Antibody mutations against an excisionase family DNA-binding protein

The target is an excisionase family DNA-binding protein from Actinomycetota, possibly a single domain of it.

Target sequence (residues without a prefix): MPAELVGALKTIVEHLRAGHGVSVASLQAELTTVEAAELLNVSRPHLIKLVDGGALPFRMVGTHRRLRLVDVLAYRDRQDAAAREALDELTRQAEDLGLYD

Starting Fv (heavy chain H: and light chain L:, each numbered sequentially): VH: EVQLQESGPSLVKPSQTLSLTCSVTGDSVSNGVWSWIRKFPGNKLEYMGYIDLSGITAYHPSLKSRISITRDTSKNQYYLQLNSVTTEDTATYYCASGGLKVWGAGTTVTVSS VL: DIVLTQSPATLSVTPGDSVSLSCRASQSVDGFLHWYQQKSHESPRLLIKYATERASGIPSRFSGSGSGTDFTLSINSVETEDFGMYFCQQTYDLPWTFGGGTKLEIK

Predicted starting complex, target first:
């Protein structure tokens, strides 16, 4: 996990230890398109296509797109799961064909 | 310029599977979000679902048990399969780019004995 | 599901008139409301995205306003090519839904 996310978690814990409210992180846990693209390991144009195509929730702040961290992480989990399924299928096909020596 | 064209049967019998193809030109099917929408008699539009750049799909909840959207990057096409159709699935089917900016011409499918 | 109610169902006007079409959501969709035009025997055409932003190539006589639950598409000085069906769509929450449409026809 990127160091930026670890820093955000530390900030949340510090607020809770200070006796502050529960819901602080929802607005402060928003990402720019650049940050979301970095977290998903995709280009910014790729991220924009996902957002504009409706695959990632976002909101506008003026002319800027903002994405909730929780939505980006949920998308990344789905992306990782899809990659694991594709790898598992390729492995099954290779085993069926006897390609391992 | 992106262009989309639907193809497939115009008549399907009840209980069969409706299969449609969308041919994409002007962009790679792996490089966008691609949607299926249908228009029922009486001008009611329904968003059916999409497949995105990573191959991740999302479907209308009422269709989730019967619908499949897939793609083939080598042919630059994406597909709709709708299982167990009834006469209520009679509609004009459109493929569209993400954000619904570019639409295909539409293909009318009638579900009838 | 978020229901979008468009009114009026039919709007009869003379070319040159200015008109407003209404779309009301059953719950807030923030600014995730889009407008489409569909002429006879044509595919839908995106006019306005995110309540207020004209899509590329859309004439300035089309404008959108509103947020939350109440949205308006305005056409200043209707032209003969503008007659047809108009639909709103929300993309705030799944399933994404369309309004029932407003028919803009010549008086």
């Amino acid at each position: 996990m990127p160091a930026e996310l670890v820093g955000a978690l530390k900030t949340i814990v510090e607020h809770l230890r200070a006796g502050h409210g529960v819901s602080v992180a929802s607005l402060q846990a928003e990402l720019t398109t650049v940050e979301a693209a970095e977290l998903l390991n995709v280009s910014r144009p790729h991220l924009i296509k996902l957002v504009d195509g409706g695959a990632l929730p976002f909101r506008m702040v003026g002319t800027h797109r903002r994405l909730r961290l929780v939505d980006v992480l949920a998308y990344r989990d789905r992306q990782d799961a899809a990659a694991r399924e594709a790898l598992d299928e390729l492995t099954r096909q290779a085993e069926d064909l006897g390609l391992y020596d | 310029e992106v262009q989309l064209q639907e193809s497939g049967p115009s008549l399907v019998k009840p209980s069969q599977t409706l299969s449609l193809t969308c041919s994409v030109t002007g962009d790679s099917v792996s490089n966008g979000v691609w949607s299926w929408i249908r228009k029922f008699p009486g001008n009611k539009l329904e968003y059916m679902g999409y497949i995105d750049l990573s191959g991740i799909t999302a479907y209308h909840p009422s269709l989730k048990s019967r619908i499949s959207i897939t793609r083939d990057t080598s042919k630059n096409q994406y597909y709709l399969q709708l299982n167990s159709v009834t006469t209520e699935d009679t509609a004009t089917y459109y493929c569209a780019s993400g954000g619904l900016k570019v639409w295909g011409a539409g293909t009318t499918v009638t579900v009838s004995s | 599901d978020i229901v979008l109610t468009q009114s009026p169902a039919t709007l009869s006007v003379t070319p040159g008139d200015s008109v407003s079409l209404s779309c009301r959501a059953s719950q807030s969709v923030d600014g995730f409301l889009h407008w489409y035009q569909q002429k006879s025997h044509e595919s839908p055409r995106l006019l306005i995205k995110y309540a207020t932003e004209r899509a590329s190539g859309i004439p300035s006589r089309f404008s959108g306003s509103g947020s939350g639950t109440d949205f308006t598409l305005s056409i200043n000085s209707v032209e003969t090519e503008d007659f047809g069906m108009y639909f709103c769509q929300q993309t705030y929450d799944l399933p994404w839904t369309f309004g029932g449409g407003t028919k803009l026809e010549i008086k």

Every structure and binding effect described here is computed, and none is measured.

Step 1. H:D27G changes a CDR-H1 residue with no lasting target contact, and H:L53G removes a CDR-H2 side chain that lies against the target's helical His46, Lys49 and Leu50. In the prediction, the pair seems to diminish affinity sharply. The variant has no reliable pose to inspect. The lost leucine is the likelier cause, since glycine leaves that surface uncovered, although either glycine could loosen its loop.

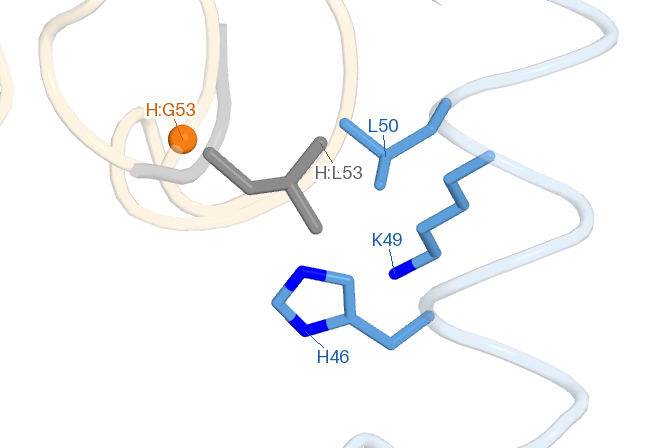
H:L53G beside target His46, Lys49 and Leu50, with the old side chain gray, the new one orange and the target blue, as in all close-ups. Each close-up shows one of several predicted models, with close polar atoms joined by dashes; some don't hold up in repeat predictions, and the text doesn't count them.

Step 2. H:D27Y is combined with L:F32P in CDR-L1 and L:Y50H in CDR-L2. H:Asp27 is free of the target, while both light-chain rings rest on target Phe58. The predicted binding call is a large loss, and the complex cannot be placed with confidence. Proline may distort CDR-L1, and histidine offers Phe58 a smaller, more polar partner, but the effects cannot be separated.

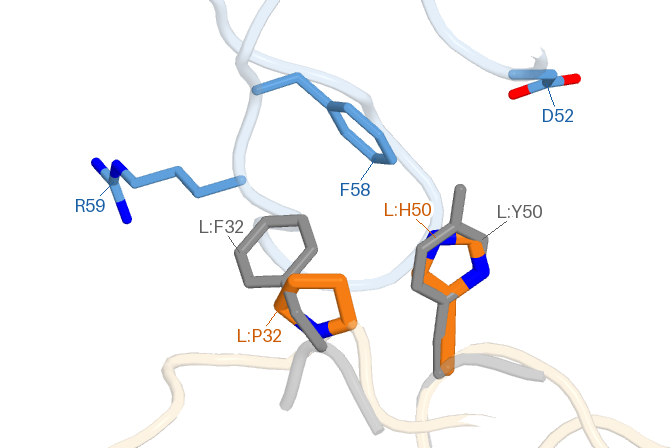
L:Y50H and L:F32P with target Asp52, Phe58 and Arg59.

Step 3. The mutations are H:D52N, H:L53F and H:G98Y. In CDR-H2, H:Asp52 touches target Leu50 and hydrogen-bonds to Tyr75, and H:Leu53 covers the adjoining helix. H:Gly98 in CDR-H3 grazes target Asp52 and Gly53. Placed in the parent, the set shifts predicted binding very unfavorably, leaving no trustworthy pose. Two new rings may crowd the helix, and asparagine probably accepts the tyrosine's hydrogen bond less well than a carboxylate does.

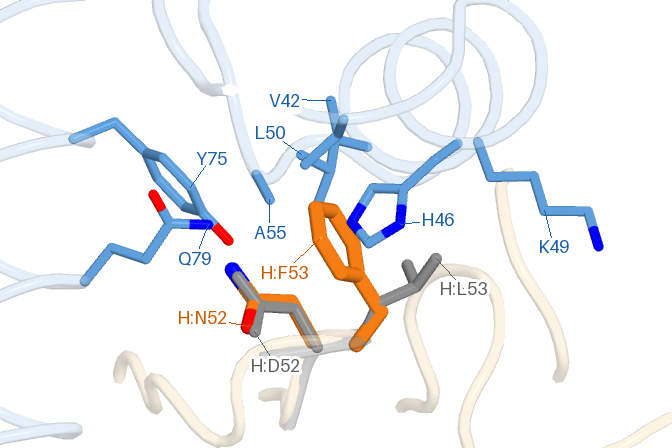
H:L53F and H:D52N among target residues including His46, Lys49, Leu50 and Tyr75.

Step 4. H:Y50L replaces a CDR-H2 ring that sits on target Ala55, and L:F32K replaces one that sits on target Phe58. Assuming the binder acquires both, the complex is expected to be much less stable. No dependable structure emerges. Leucine has neither the flat face nor the reach of tyrosine, and the lysine could bring positive charge close to target Arg59.

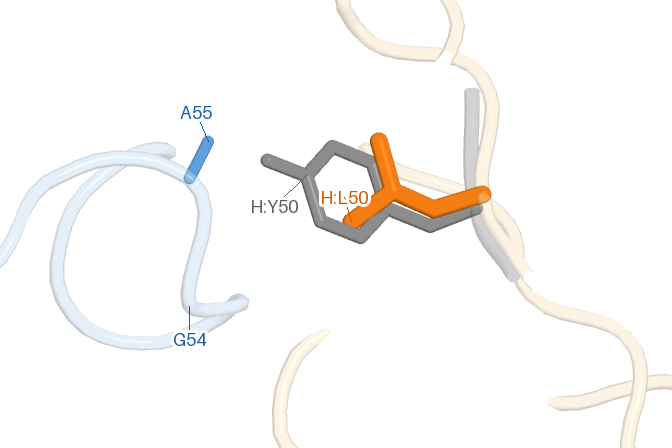
H:Y50L next to target Gly54 and Ala55.

Step 5. H:S54V alters a CDR-H2 serine that hydrogen-bonds to target Tyr75 and Gln79, and L:W96H alters the CDR-L3 tryptophan lying over target Gly54. Versus the parent, this variant is predicted to bind far worse, and its pose is uncertain. Valine may give up the polar contacts without reaching a useful nonpolar surface, while histidine would cover much less of the target's loop than tryptophan.

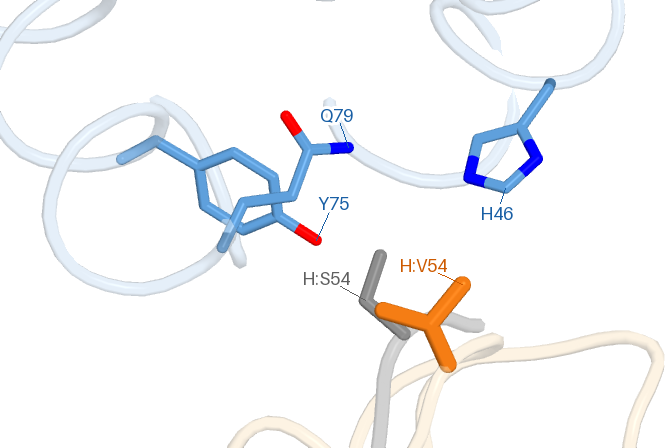
H:S54V with target His46, Tyr75 and Gln79.

Step 6. H:Y50R and H:L53R put arginines where tyrosine meets target Ala55 and leucine meets target His46, Lys49 and Leu50. The resulting binder is a far weaker predicted hit than the parent, with no settled placement. Both contacts are largely nonpolar and have the target's Lys49 or Arg78 nearby, so burying positive charge here is probably costly.

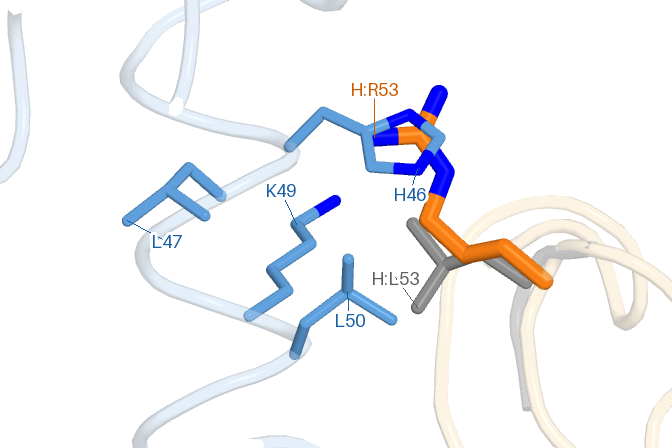
H:L53R with target His46, Leu47, Lys49 and Leu50.

Step 7. H:G99N and H:K101A both fall in CDR-H3, where H:Gly99 only brushes target Asp52 and Gly53 and H:Lys101 makes no persistent contact. Together they seem to enhance modelled affinity, and the variant becomes the parent. H:Asn99 hydrogen-bonds through its side chain to the backbone of Asp52 and through its main chain to Gly53, while H:Ala101 stays clear. Elsewhere, H:Val33 gains contact with target Ala55, H:Tyr50 forms hydrogen bonds to the Ala55 backbone and to Arg78, and H:Asn31 loses its hold on target Lys49. An amide suits the exposed backbone at the end of a helix, which may explain the gain, though shedding a positive charge could also help against this basic surface.

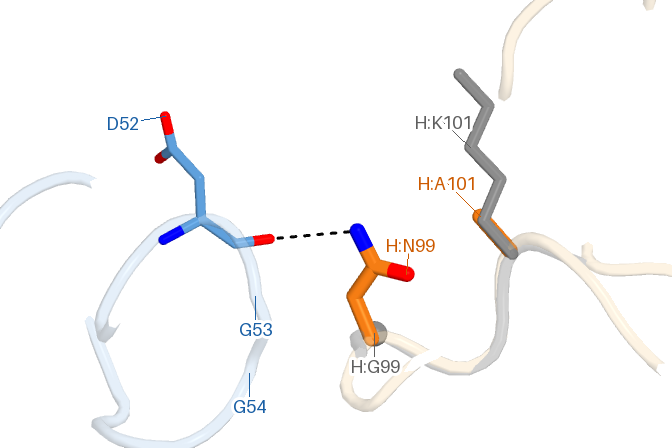
H:G99N and H:K101A with target Asp52, Gly53 and Gly54.

Step 8. H:S54F and H:A58F add two rings to CDR-H2. In the current parent, H:Ser54 hydrogen-bonds to target His46 and H:Ala58 touches target Arg78. The computed binding call is a gain, and both are carried forward. H:Phe54 settles against target Val42, His46 and Leu50, and H:Phe58 lies against Arg78. The H:Thr57 backbone regains a hydrogen bond to Arg78, L:Asp93 forms a salt bridge with target Arg68, and L:Trp96 contacts target Pro57. Phenylalanine at H:54 plausibly spans a hydrophobic patch that the valine of step 5 is too short to fill, and a ring is a good partner for arginine. Neither mutation is tested alone, so they share the credit.

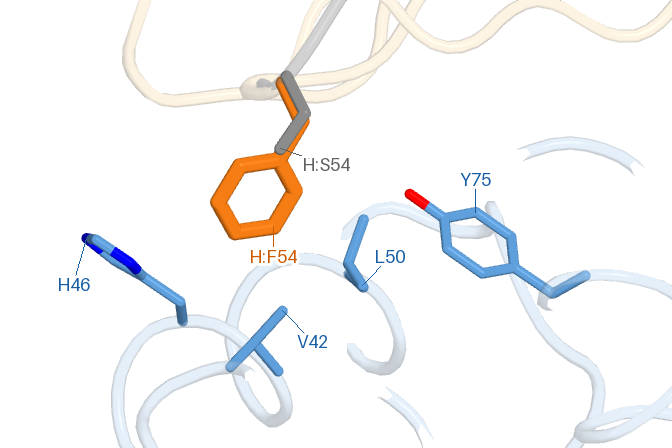
H:S54F with target Val42, His46, Leu50 and Tyr75.

Step 9. H:G98M adds a side chain where glycine skims target Gly53 and Gly54. L:F32E replaces a ring that now contacts target Pro57, Phe58 and Arg59. Introduced into the parent, they move predicted binding steeply downward, and no credible pose remains. There may be too little room for methionine, as for the earlier tyrosine. Glutamate could in principle pair with Arg59, but it may also be partly buried beside the nonpolar Pro57 and Phe58.

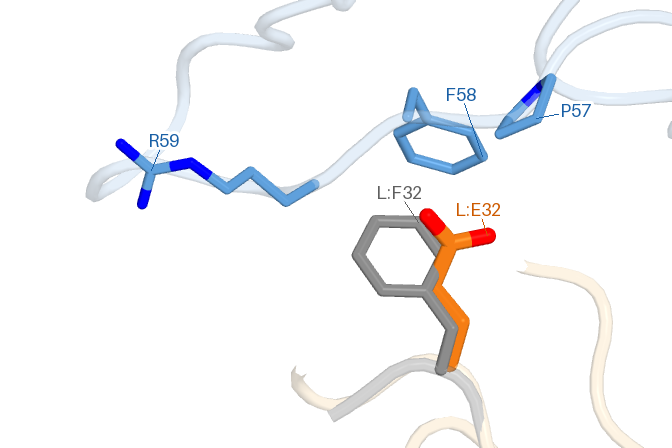
L:F32E with target Pro57, Phe58 and Arg59.

Step 10. H:L53F and H:F54L exchange the neighbors covering target Val42, His46, Lys49 and Leu50. H:N99Y replaces the asparagine bonded to the backbone of target Asp52 and Gly53. With all three, the complex is expected to be far less stable, and its geometry is unresolved. The exchange preserves overall hydrophobicity, so shape may matter here, but replacing the small amide with a bulky ring could equally account for the loss.

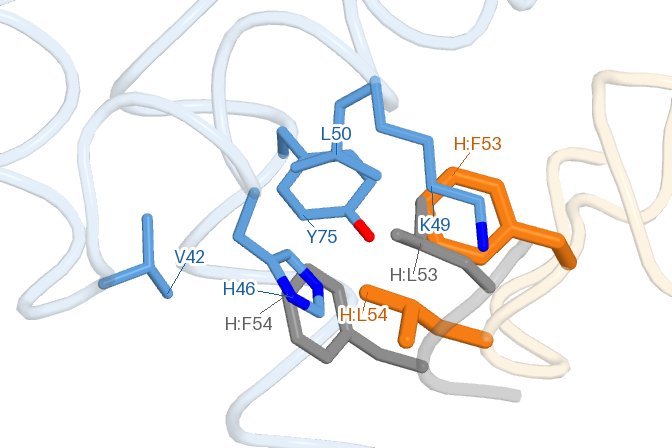
H:L53F and H:F54L with target Val42, His46, Lys49, Leu50 and Tyr75.

Step 11. The mutations are L:G31K and L:F32A in CDR-L1 and L:A55V in CDR-L2. Of the old residues, only L:Phe32 engages the target, at Pro57, Phe58 and Arg59. Compared with the parent, the variant is predicted to bind better, and it becomes the new parent. None of the new residues makes a lasting contact, so the contacts do not explain the gain. The L:32 ring is evidently dispensable in this setting. The earlier losses with proline, lysine and glutamate there may therefore reflect those particular residues or their accompanying mutations.

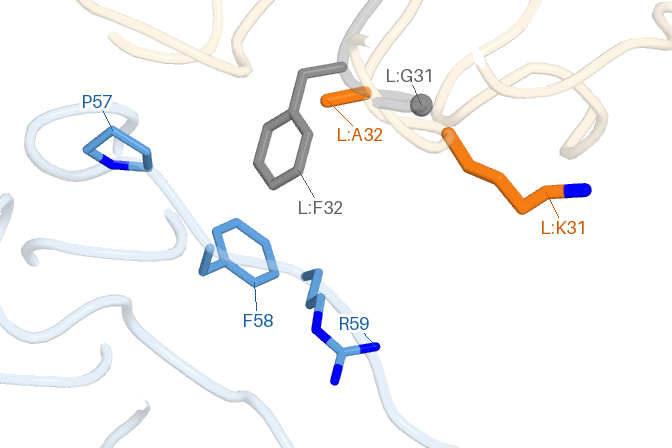
L:F32A and L:G31K with target Pro57, Phe58 and Arg59.

Step 12. H:I56F and H:T57E change adjacent CDR-H2 residues. The isoleucine nestles against the target's helical Tyr75, Arg78 and Gln79, and the threonine backbone hydrogen-bonds to Arg78. This binder is a much weaker predicted hit than the parent. H:Phe56 retains only the Gln79 contact, and H:Glu57 has no stable partner despite its complementary charge. The ring probably fits poorly where the branched side chain sits, and may draw the neighboring backbone away from Arg78.

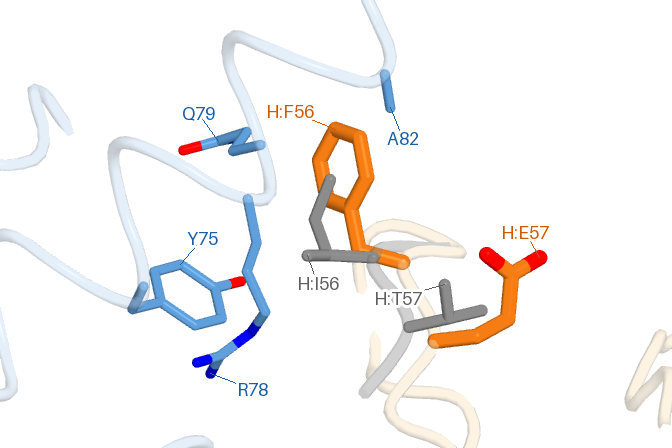
H:I56F and H:T57E with target Tyr75, Arg78, Gln79 and Ala82.

Step 13. H:Y50I replaces the tyrosine that rests on target Ala55 and hydrogen-bonds to its backbone and to Arg78. H:G98N replaces the glycine in light contact with target Gly53 and Gly54. The pair seems to reduce computed affinity, plainly but less severely than the other losses. H:Ile50 still touches Ala55 but makes no hydrogen bonds, whereas H:Asn98 gains bonds to the backbone of both target glycines. These apparently fail to compensate for the tyrosine, whose ring and hydroxyl link two parts of the site.

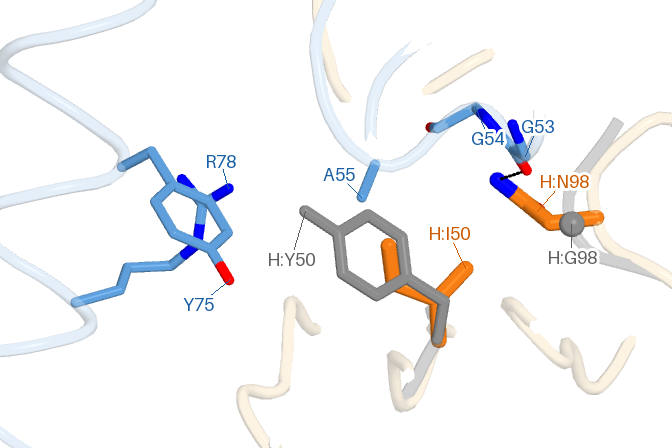
H:Y50I and H:G98N with target Gly53, Gly54, Ala55, Tyr75 and Arg78.

Step 14. H:V33L lengthens a CDR-H1 side chain seated on target Gly53 and Ala55. L:L94F enlarges a CDR-L3 residue that just reaches target Ala55 and Arg78. The predicted call is a heavy loss, without a convincing pose. Both add bulk around Ala55, where the chains already approach closely, so crowding is a reasonable guess.

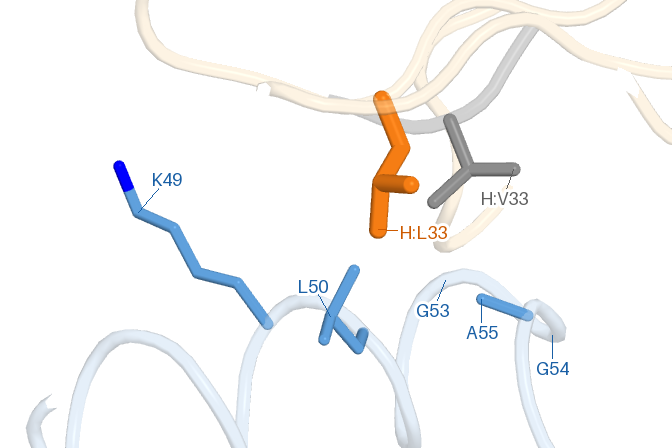
H:V33L with target Lys49, Leu50, Gly53, Gly54 and Ala55.

Step 15. H:D52I removes the aspartate that touches target Leu50 and hydrogen-bonds to Tyr75. L:D93N neutralizes the one that pairs with target Arg68 but also lies near the like-charged Asp71. In the parent, these mutations shift predicted binding strongly for the worse, and the pose is again unreliable. Isoleucine cannot accept the tyrosine's hydrogen bond, and any relief of repulsion from Asp71 is presumably too small to offset that and the lost salt bridge.

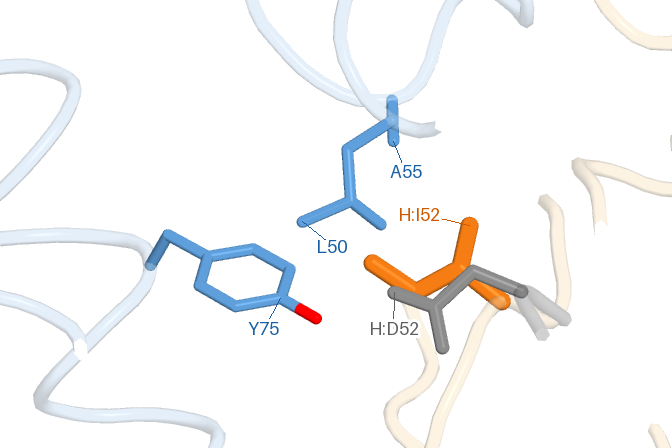
H:D52I with target Leu50, Ala55 and Tyr75.

The best design is the parent from step 11, carrying H:S54F, H:A58F, H:G99N, H:K101A, L:G31K, L:F32A and L:A55V. It is predicted to bind far better than the starting Fv, with a confidently modelled interface.

Final sequence: VH: EVQLQESGPSLVKPSQTLSLTCSVTGDSVSNGVWSWIRKFPGNKLEYMGYIDLFGITFYHPSLKSRISITRDTSKNQYYLQLNSVTTEDTATYYCASGNLAVWGAGTTVTVSS VL: DIVLTQSPATLSVTPGDSVSLSCRASQSVDKALHWYQQKSHESPRLLIKYATERVSGIPSRFSGSGSGTDFTLSINSVETEDFGMYFCQQTYDLPWTFGGGTKLEIK

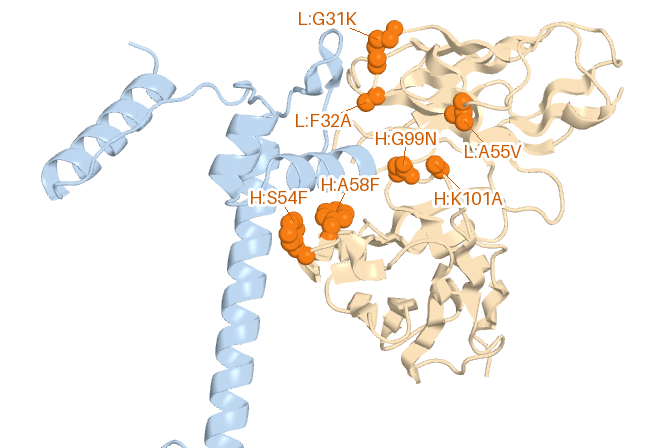
The final complex, with the target pale blue, the binder pale orange and the side chains that differ from the start as orange spheres.

The predictions favor an interface carried mainly by CDR-H2. Leucine at H:53 and phenylalanine at H:54 cover the target's patch of Val42, His46, Lys49 and Leu50. Aspartate at H:52 accepts a hydrogen bond from Tyr75, and isoleucine at H:56 fits against Tyr75, Arg78 and Gln79. Target Arg78 is best served by tyrosine at H:50, the backbone of H:57 and a ring at H:58. Around target Gly53 to Ala55, modest side chains are preferred: valine at H:33, glycine at H:98 and asparagine at H:99, although the last keeps only its main-chain hydrogen bond in the final model.

In the light chain, the models favor L:Tyr50 on target Phe58, L:Trp96 on Pro57, and L:Tyr92 with an acidic L:93 at Arg68, while alanine suffices at L:32. They argue against extra bulk near target Gly53 to Ala55 or at H:53 and H:56, against positive charge at H:50 and H:53, and against giving up H:Tyr50 or the aspartates at H:52 and L:93. Because every step combines mutations, each single-position preference remains an inference.